# Antibody Fv variants against a Coriobacteriales nucleotidyl transferase domain protein

The target is a polymerase nucleotidyl transferase domain-containing protein from Coriobacteriales.

Target sequence: MLQISTIRDAASRTAQKHGLAKVTLFGSHAQGDADDTSDVDLVIETSAPLGFARGAIYNELEQELGCPVDLIFGASNLYPFVRETYDREGVTLYEA

Starting Fv, numbered sequentially along each chain: VH: QITLKESGPTLVKPTQTLTLTCTFSGFSLKTVLILISWIRQPPGKALEWLASIYKDDKKFYNPSLKSRLTVTKDTSKNQVVLTMTNMDPVDTATYYCARRKNRRFDYWGQGTLVTVSS VL: DIQMTQSPSSLSTSVGDRVTITCRASQDIGLHLAWYQQKPGKAPKLLIYDADLLGSGVASRFSGSGSGTDFTFTISSLQPEDVATYFCQQGYEVEATFGQGTKLEIK

The predicted pose of the binder on its target:
Amino acid sequence: MLQISTIRDAASRTAQKHGLAKVTLFGSHAQGDADDTSDVDLVIETSAPLGFARGAIYNELEQELGCPVDLIFGASNLYPFVRETYDREGVTLYEA
Amino acid sequence: QITLKESGPTLVKPTQTLTLTCTFSGFSLKTVLILISWIRQPPGKALEWLASIYKDDKKFYNPSLKSRLTVTKDTSKNQVVLTMTNMDPVDTATYYCARRKNRRFDYWGQGTLVTVSS
Amino acid sequence: DIQMTQSPSSLSTSVGDRVTITCRASQDIGLHLAWYQQKPGKAPKLLIYDADLLGSGVASRFSGSGSGTDFTFTISSLQPEDVATYFCQQGYEVEATFGQGTKLEIK
């Protein structure tokens, strides 16, 4: 089972490589209820268009973490009922 | 491995209630992005979303069918149940259970054909 | 509800050809569009989400583009295993709606 420190290290490396503005962890890993089957749920804010980098970010994080990763580009992408948990329980992993 | 499987009757008479069960594995309904959804497809026709159920029993229904639909969950069994009342021959369709991740349906069951006829 | 209209309704082309399918939404849906492949007798398979992101394990010959109301799905070089019906889906609202499908065949 992944530790938040491991997720933070991977997110920070990827964020620095791709110039991301902010990466926030949420869901079961942020709540401390994750198990070995839990996805890593991340919201990514960008300051500039990513172009083709969105797929690369996904692949790099999945490879580094060895588990499923779910990426949402922008908190505005989340439905309001998903956003409620994000606002309450999100853990900032990286901020430029 | 993520899987979903639909079970229930394949033949229903008009006016009867359809009850379908989705049994899933490889993920938890506790995950914040995940909904379990029911989608149907009449033969040769477009897919039609019926209902989604989210953690904490939050439920969403197709407005045109809302009065006929109920979705419930049993998290301990990894099951979601769809009930659809007052079945009619036009409801003949393949019924799918699907995992919904926020705005998209990323994993689907094989589907079950439900025929409504006398 | 948001209506999704696909074009063409069917398409017959050759292995190796570039295939283009379009989807139009009845209102601005931002980037909240997905594309699915459905082979006869099988469930849909997610190919593209958020207009242009490849689903997990999906071949790179599949791509998507567009925003707002007009969206395009492309197969860069058609393969025999790509014979299927393709659907778009809006996820702007929780009430998801699907296009009527485009049946793709090899001539």
């Amino acid at each position: 089972m992944l530790q938040i420190s491991t997720i933070r290290d991977a997110a920070s490396r990827t964020a620095q490589k791709h110039g991301l503005a902010k990466v926030t962890l949420f869901g079961s890993h942020a709540q401390g209820d994750a198990d070995d089957t839990s996805d890593v749920d991340l919201v990514i804010e960008t300051s500039a268009p990513l172009g083709f980098a969105r797929g690369a970010i996904y692949n790099e994080l999945e490879q580094e973490l060895g588990c499923p990763v779910d990426l949402i580009f922008g908190a505005s992408n989340l439905y309001p009922f998903v956003r409620e948990t994000y606002d309450r329980e999100g853990v900032t992993l990286y901020e430029a | 491995q993520i899987t979903l499987k639909e079970s229930g009757p394949t033949l229903v008479k008009p006016t009867q209630t359809l009850t379908l069960t989705c049994t899933f594995s490889g993920f938890s309904l506790k995950t914040v992005l995940i909904l379990i959804s029911w989608i149907r497809q009449p033969p040769g026709k477009a897919l039609e979303w019926l209902a989604s159920i989210y953690k904490d029993d939050k439920k969403f229904y197709n407005p045109s069918l809302k009065s006929r639909l109920t979705v419930t969950k049993d998290t301990s069994k990894n099951q979601v149940v769809l009930t659809m009342t007052n079945m009619d021959p036009v409801d003949t369709a393949t019924y799918y259970c699907a995992r919904r991740k926020n705005r998209r349906f990323d994993y689907w069951g094989q589907g079950t054909l439900v025929t409504v006829s006398s | 509800d948001i209506q999704m209209t696909q074009s063409p309704s069917s398409l017959s082309t050759s292995v190796g050809d570039r295939v283009t399918i379009t989807c139009r939404a009845s209102q601005d849906i931002g980037l909240h569009l997905a594309w699915y492949q459905q082979k006869p007798g099988k469930a849909p398979k997610l190919l593209i989400y958020d207009a242009d992101l490849l689903g997990s394990g999906v071949a790179s010959r599949f791509s998507g583009s567009g925003s707002g109301t007009d969206f395009t799905f492309t197969i860069s070089s058609l393969q025999p295993e790509d014979v299927a019906t393709y659907f778009c889906q809006q996820g702007y609202e929780v009430e998801a709606t699907f296009g009527q499908g485009t049946k793709l065949e090899i001539k």

All structures and outcomes here come from computed predictions of the interface, not from measurements.

## CDR-L3 and CDR-H1

VL E93I, in CDR-L3, leaves predicted affinity about the same. VL Glu93 hydrogen-bonds to target Tyr79 through its backbone, and isoleucine keeps that bond, which probably explains why the side chain matters little. The starting Fv remains the parent sequence.

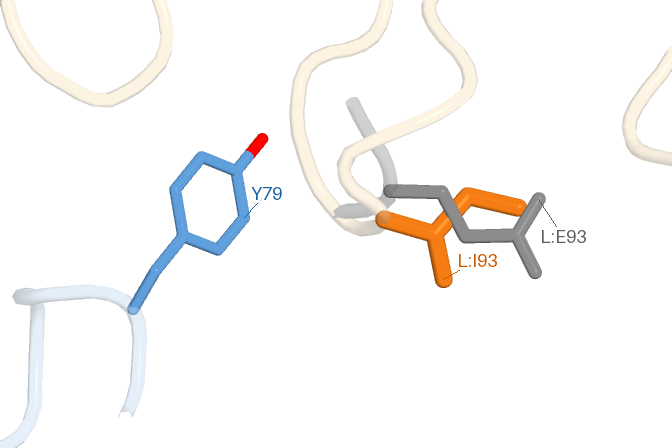
VL E93I beside target Tyr79, with the old side chain in gray, the new one in orange and the target in blue. Dashes in these pictures mark polar contacts in a single prediction; the description keeps to bonds found in a majority of the models.

VH V32P, in CDR-H1, ranks better. Valine rests against target Phe26 and Thr85; proline keeps both and also reaches Gly27 and Gln31, while VH Tyr54 gains a hydrogen bond to target Thr85. The proline ring restricts the backbone and may hold the loop in a shape that fits this surface. This mutant becomes the parent sequence.

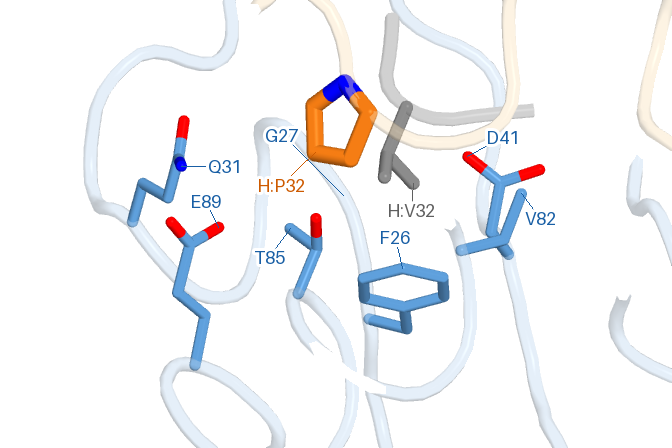
VH V32P with target Phe26, Gly27, Gln31 and Thr85.

## CDR-H3, CDR-L2 and CDR-H2

VH N102D, in CDR-H3, is computed to be neutral. Asparagine hydrogen-bonds to the backbone of target Asn77 and Tyr79 and lies against Leu78, whereas aspartate only grazes Ile72 and Tyr79. VH Tyr54 and VL His32 lose contacts too. The contacts do not explain why the ranking holds, and the mutation is not kept.

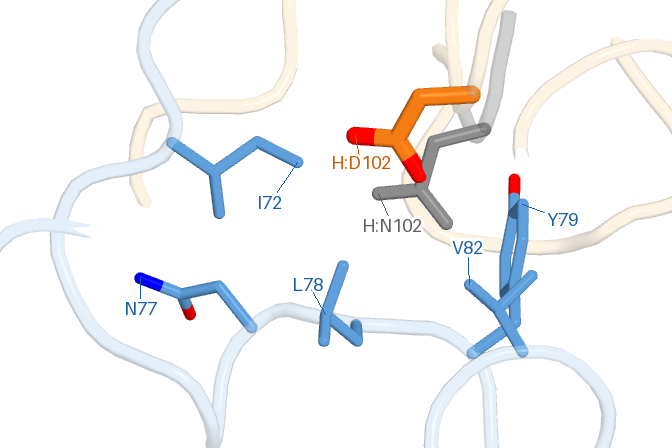
VH N102D with target Ile72, Asn77, Leu78 and Tyr79.

VL S56T, in CDR-L2, ranks level with the parent sequence. Both serine and threonine merely brush target Tyr58, so the added methyl group seems to have little to engage. Serine stays.

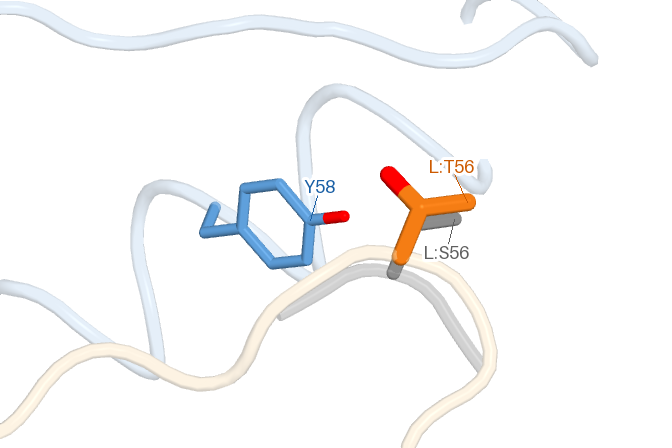
VL S56T near target Tyr58.

With VH N102Y, predicted affinity is essentially unchanged. Tyrosine keeps the bond to the target Tyr79 backbone and trades the Asn77 and Leu78 contacts for packing against Ile72, Tyr79 and Val82. VL Leu53 gains target Tyr58, but VH Pro32 loses target Phe26 and Thr85, and VH Leu33 loses target Asp41. The gains and losses may cancel, and tyrosine is not adopted.

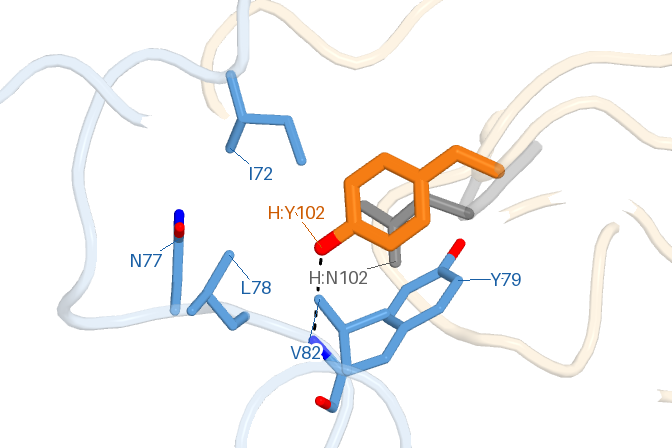
VH N102Y among target Ile72, Tyr79 and Val82.

VH D56E, in CDR-H2, ranks about the same. Either acid forms a salt bridge with target Arg88, so extra length appears to add nothing. Elsewhere, VH Asp106 comes near the similarly charged target Asp70, and VL His32 loses its hydrogen bond to target Asn77. The parent sequence stands.

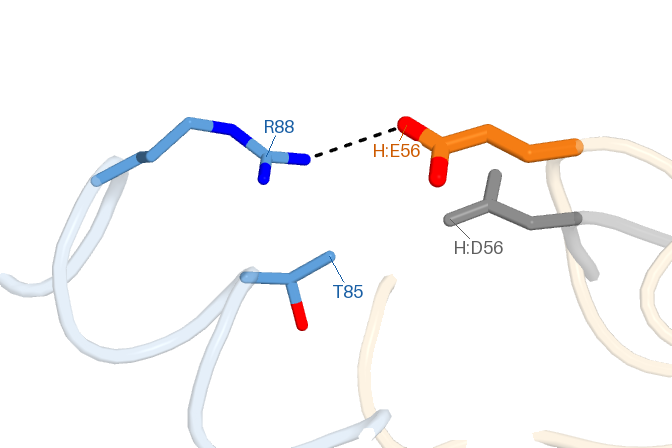
VH D56E with target Thr85 and Arg88.

With VH N102H, predicted affinity rises. Histidine retains the contact with target Leu78 and the bond to the Tyr79 backbone, gives up the Asn77 bond, and adds packing against Tyr79. The hydrogen bond to target Thr85 passes from VH Tyr54 to VH Lys55. A compact polar ring may suit this site because it lies against both target Leu78 and Tyr79, which asparagine, aspartate and tyrosine do not manage. The mutation is carried forward.

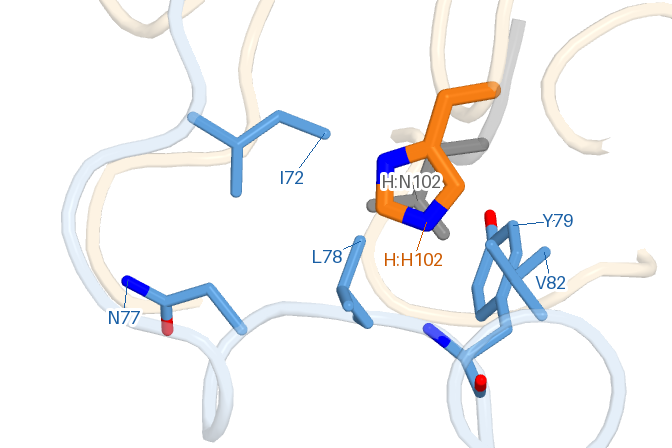
VH N102H with target Asn77, Leu78 and Tyr79.

## CDR-H1 and CDR-H2

VH T31H, in CDR-H1, is computed to be favorable. Threonine contacts target Ser28 alone, while histidine also covers Gly27 and hydrogen-bonds to Asp41. Its longer reach probably brings a ring NH within range of the carboxylate. In addition, the VH Lys30 backbone bonds to target Gln31, and VH His102 meets target Val82. The mutation joins the parent sequence.

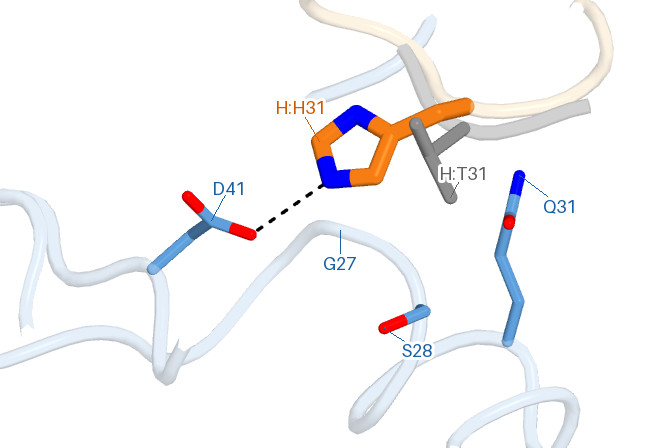
VH T31H with target Gly27, Ser28, Gln31 and Asp41.

VH Y54V, in CDR-H2, ranks worse. Valine still touches target Phe81, but neighboring VH Lys55 loses its hydrogen bond and packing with target Thr85, and VH His102 loses target Val82. A small branched side chain likely replaces the aromatic ring poorly, both against target Phe81 and as a support for the loop. Tyrosine is retained.

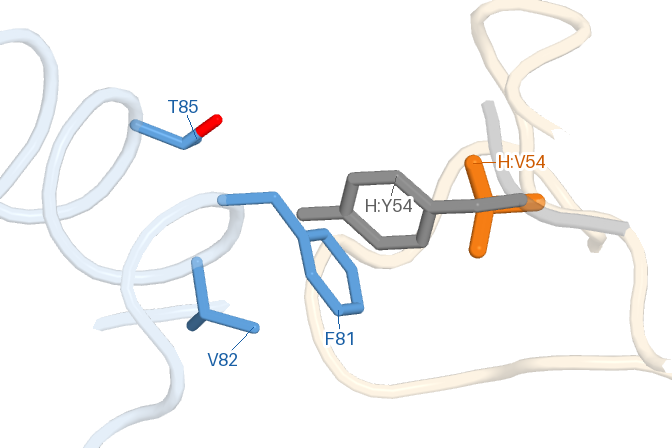
VH Y54V facing target Phe81, Val82 and Thr85.

In the VH P32L mutant, predicted affinity falls. Leucine keeps target Phe26 and Thr85 and reaches Tyr86, but gives up Gly27. The VH Lys30 bond to target Gln31 disappears, as does the packing of VH Leu33 against target Asp41 and Ile72. The larger, more flexible residue may displace its neighbors, and proline stays.

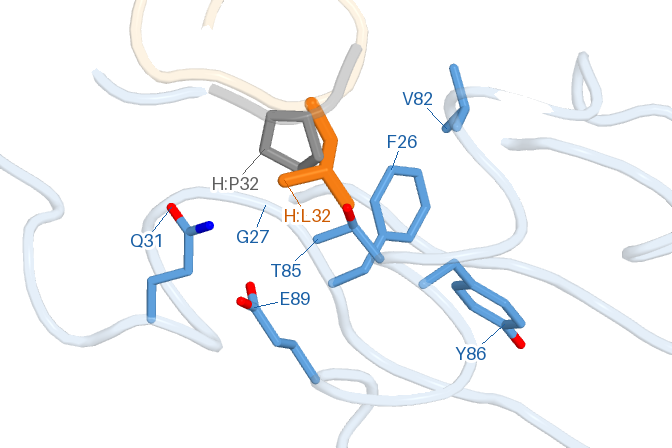
VH P32L with target Phe26, Gly27, Thr85 and Tyr86.

## Around target Asp70, Asn77, Tyr79 and Phe81

VL H32N, in CDR-L1, makes no real difference to the ranking. Histidine leans on target Asn77, while asparagine has no consistent target contact, and VH His102 loses target Val82. Neither lost contact appears to contribute much. The parent sequence is unchanged.

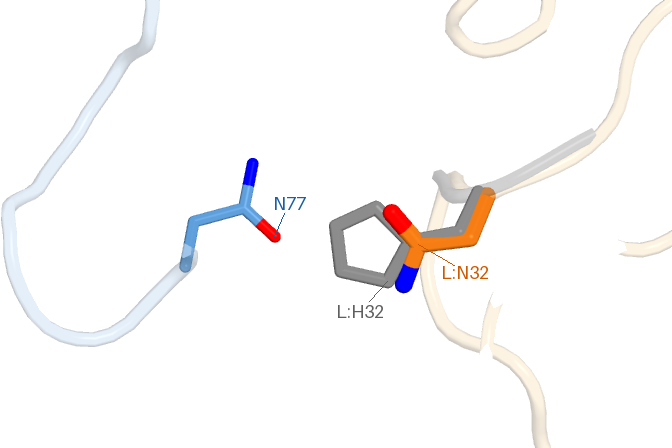
VL H32N beside target Asn77.

VH R104K, in CDR-H3, is computed to be neutral. Lysine preserves the salt bridge with target Asp70, suggesting that either positive side chain serves. The VL Leu54 backbone gains a bond to target Tyr58, and VH His102 again loses target Val82. Arginine remains.

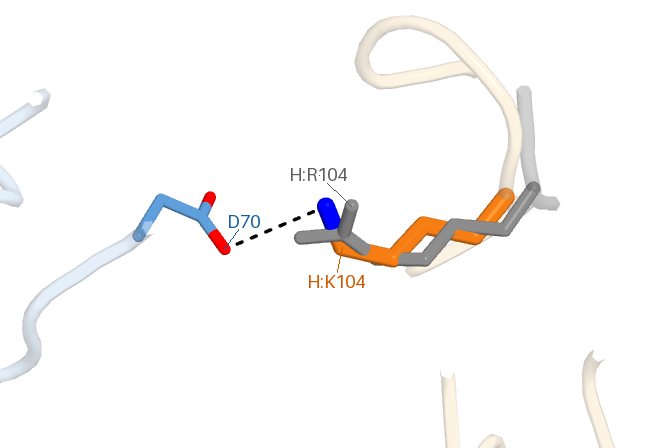
VH R104K opposite target Asp70.

For VL Y92H, in CDR-L3, predicted affinity holds steady. Both rings make only glancing contact with target Tyr79, so the position seems peripheral. VH His102 and VL His32 lose their packing against target Val82 and Asn77, respectively, at no evident cost. The mutation is set aside.

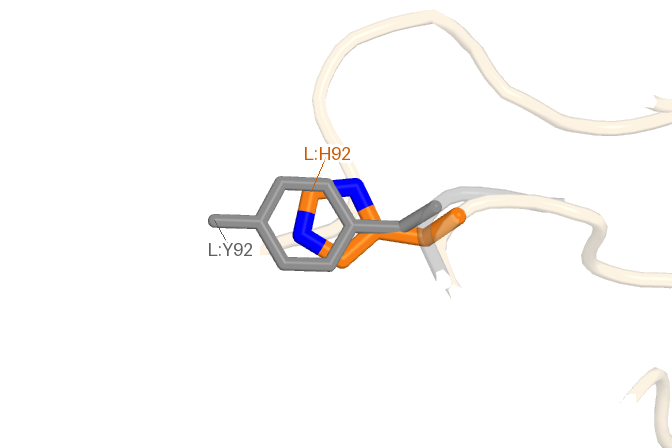
VL Y92H, with no target residue close enough to be drawn.

VL E93R ranks alongside the parent sequence. The backbone bond to target Tyr79 survives the charge reversal, and only the VH His102 contact with target Val82 is lost. As with isoleucine, the main chain appears to do the work, and glutamate stays.

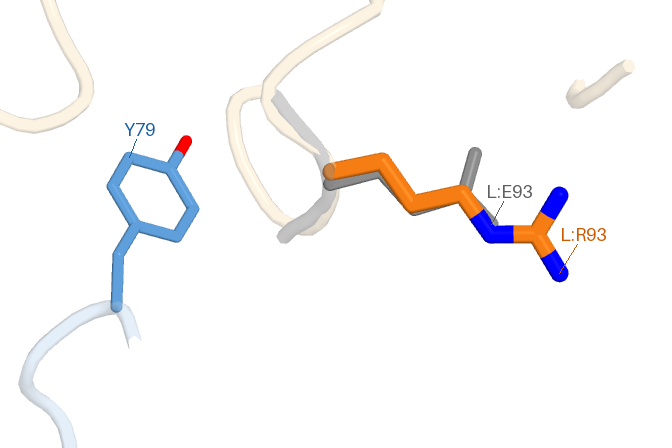
VL E93R beside target Tyr79.

VH F60W, in CDR-H2, leaves predicted affinity where it is. Tryptophan sits against target Phe81 as phenylalanine does, while VH Lys55 and VH His102 lose packing against target Thr85 and Val82, respectively. The larger ring finds no new partner and is not carried forward.

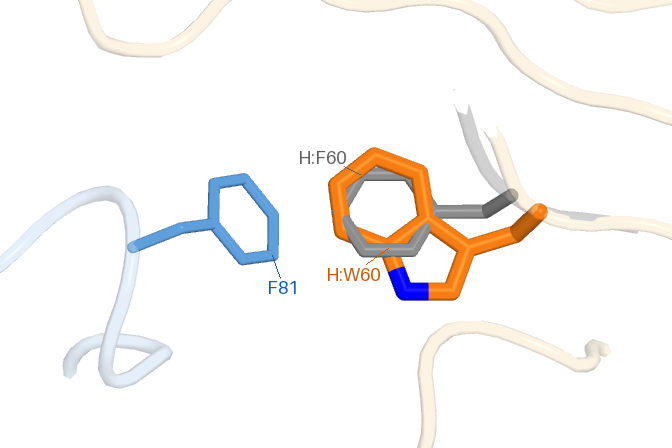
VH F60W with target Phe81.

VL E93A is neutral in the predictions. Alanine makes the same backbone bond to target Tyr79 as glutamate, further suggesting that neither size nor charge matters much here. The parent sequence stands.

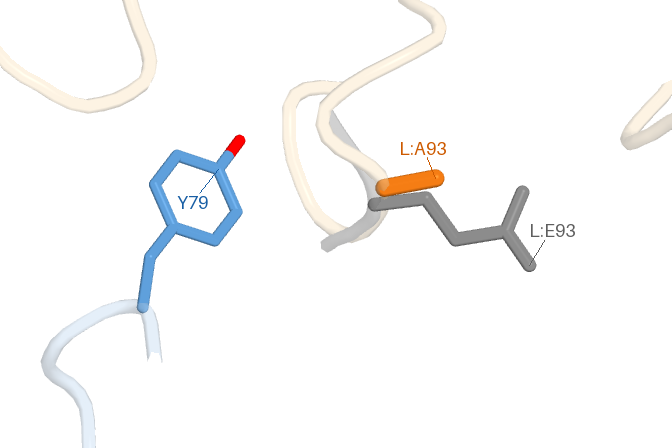
VL E93A beside target Tyr79.

VH L35A, in CDR-H1, is computed to be unfavorable. Leucine packs against target Phe81, whereas alanine makes no lasting target contact. VH Lys30, Pro32 and Leu33 also lose target Gln31, Gly27 and Asp41, respectively. New contacts from VH Leu33 to target Val82 and from VH His102 to target Ile72 and Asn77 do not compensate. Leucine is kept; its bulk probably both covers the target's aromatic ring and positions the loop.

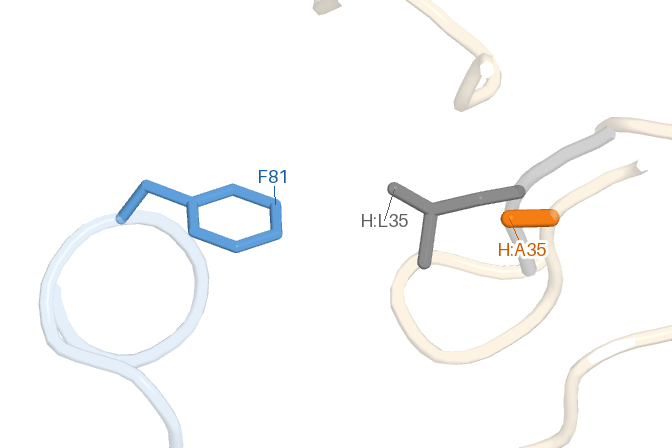
VH L35A with target Phe81.

VL G91A, in CDR-L3, ranks about the same. Both residues bond to target Tyr79 through the backbone, and the methyl group seems tolerated without adding anything. Glycine stays.

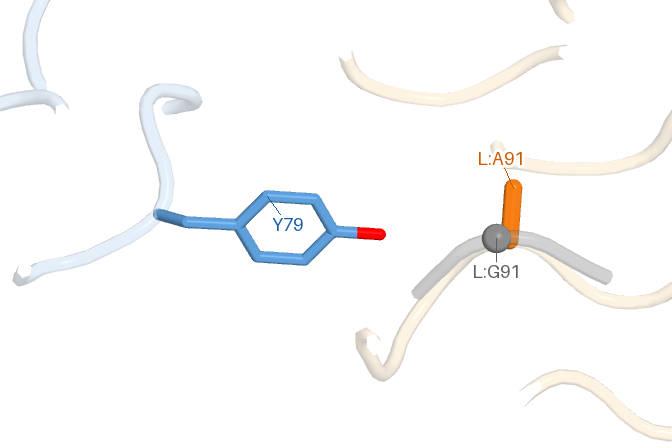
VL G91A beside target Tyr79.

## The whole interface

The best design overall carries VH T31H/V32P/N102H. It ranks far better than the starting Fv, and its interface is predicted with confidence.

Final sequence: VH: QITLKESGPTLVKPTQTLTLTCTFSGFSLKHPLILISWIRQPPGKALEWLASIYKDDKKFYNPSLKSRLTVTKDTSKNQVVLTMTNMDPVDTATYYCARRKHRRFDYWGQGTLVTVSS VL: DIQMTQSPSSLSTSVGDRVTITCRASQDIGLHLAWYQQKPGKAPKLLIYDADLLGSGVASRFSGSGSGTDFTFTISSLQPEDVATYFCQQGYEVEATFGQGTKLEIK

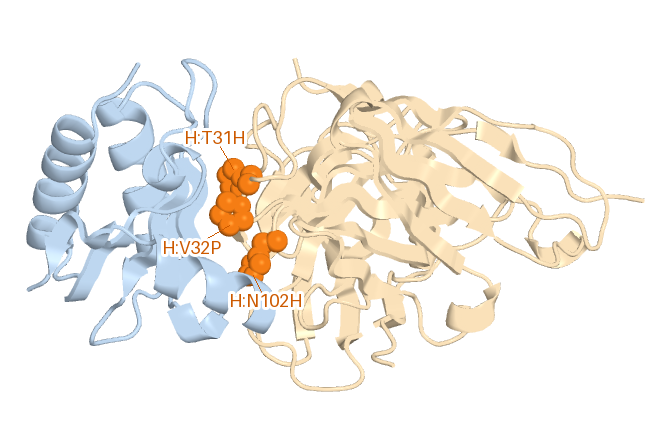
The final complex, with the target in pale blue, the Fv in pale orange and the VH T31H/V32P/N102H side chains as orange spheres.

The predictions favor a CDR-H1 that fits closely over target Phe26, Gly27 and Ser28, with histidine at VH 31 bonding to target Asp41, proline at VH 32, and VH Leu33 alongside. Around target Phe81 they favor hydrophobic bulk: leucine at VH 35, tyrosine at VH 54, and phenylalanine or tryptophan at VH 60. Against target Leu78 and Tyr79, histidine ranks best of the residues tried at VH 102.

Charge pairing completes the modelled interface. VH Lys101 meets target Asp39, Asp41 and Asp70, and VL Asp52 meets target Arg54, although no mutant tests either position. Arginine and lysine at VH 104 pair about equally well with target Asp70. VL 91 and VL 93 hold target Tyr79 through their backbones, and the side chains tried there bring no predicted gain. The changes to avoid, according to the predictions, are leucine at VH 32 and smaller side chains at VH 35 or VH 54.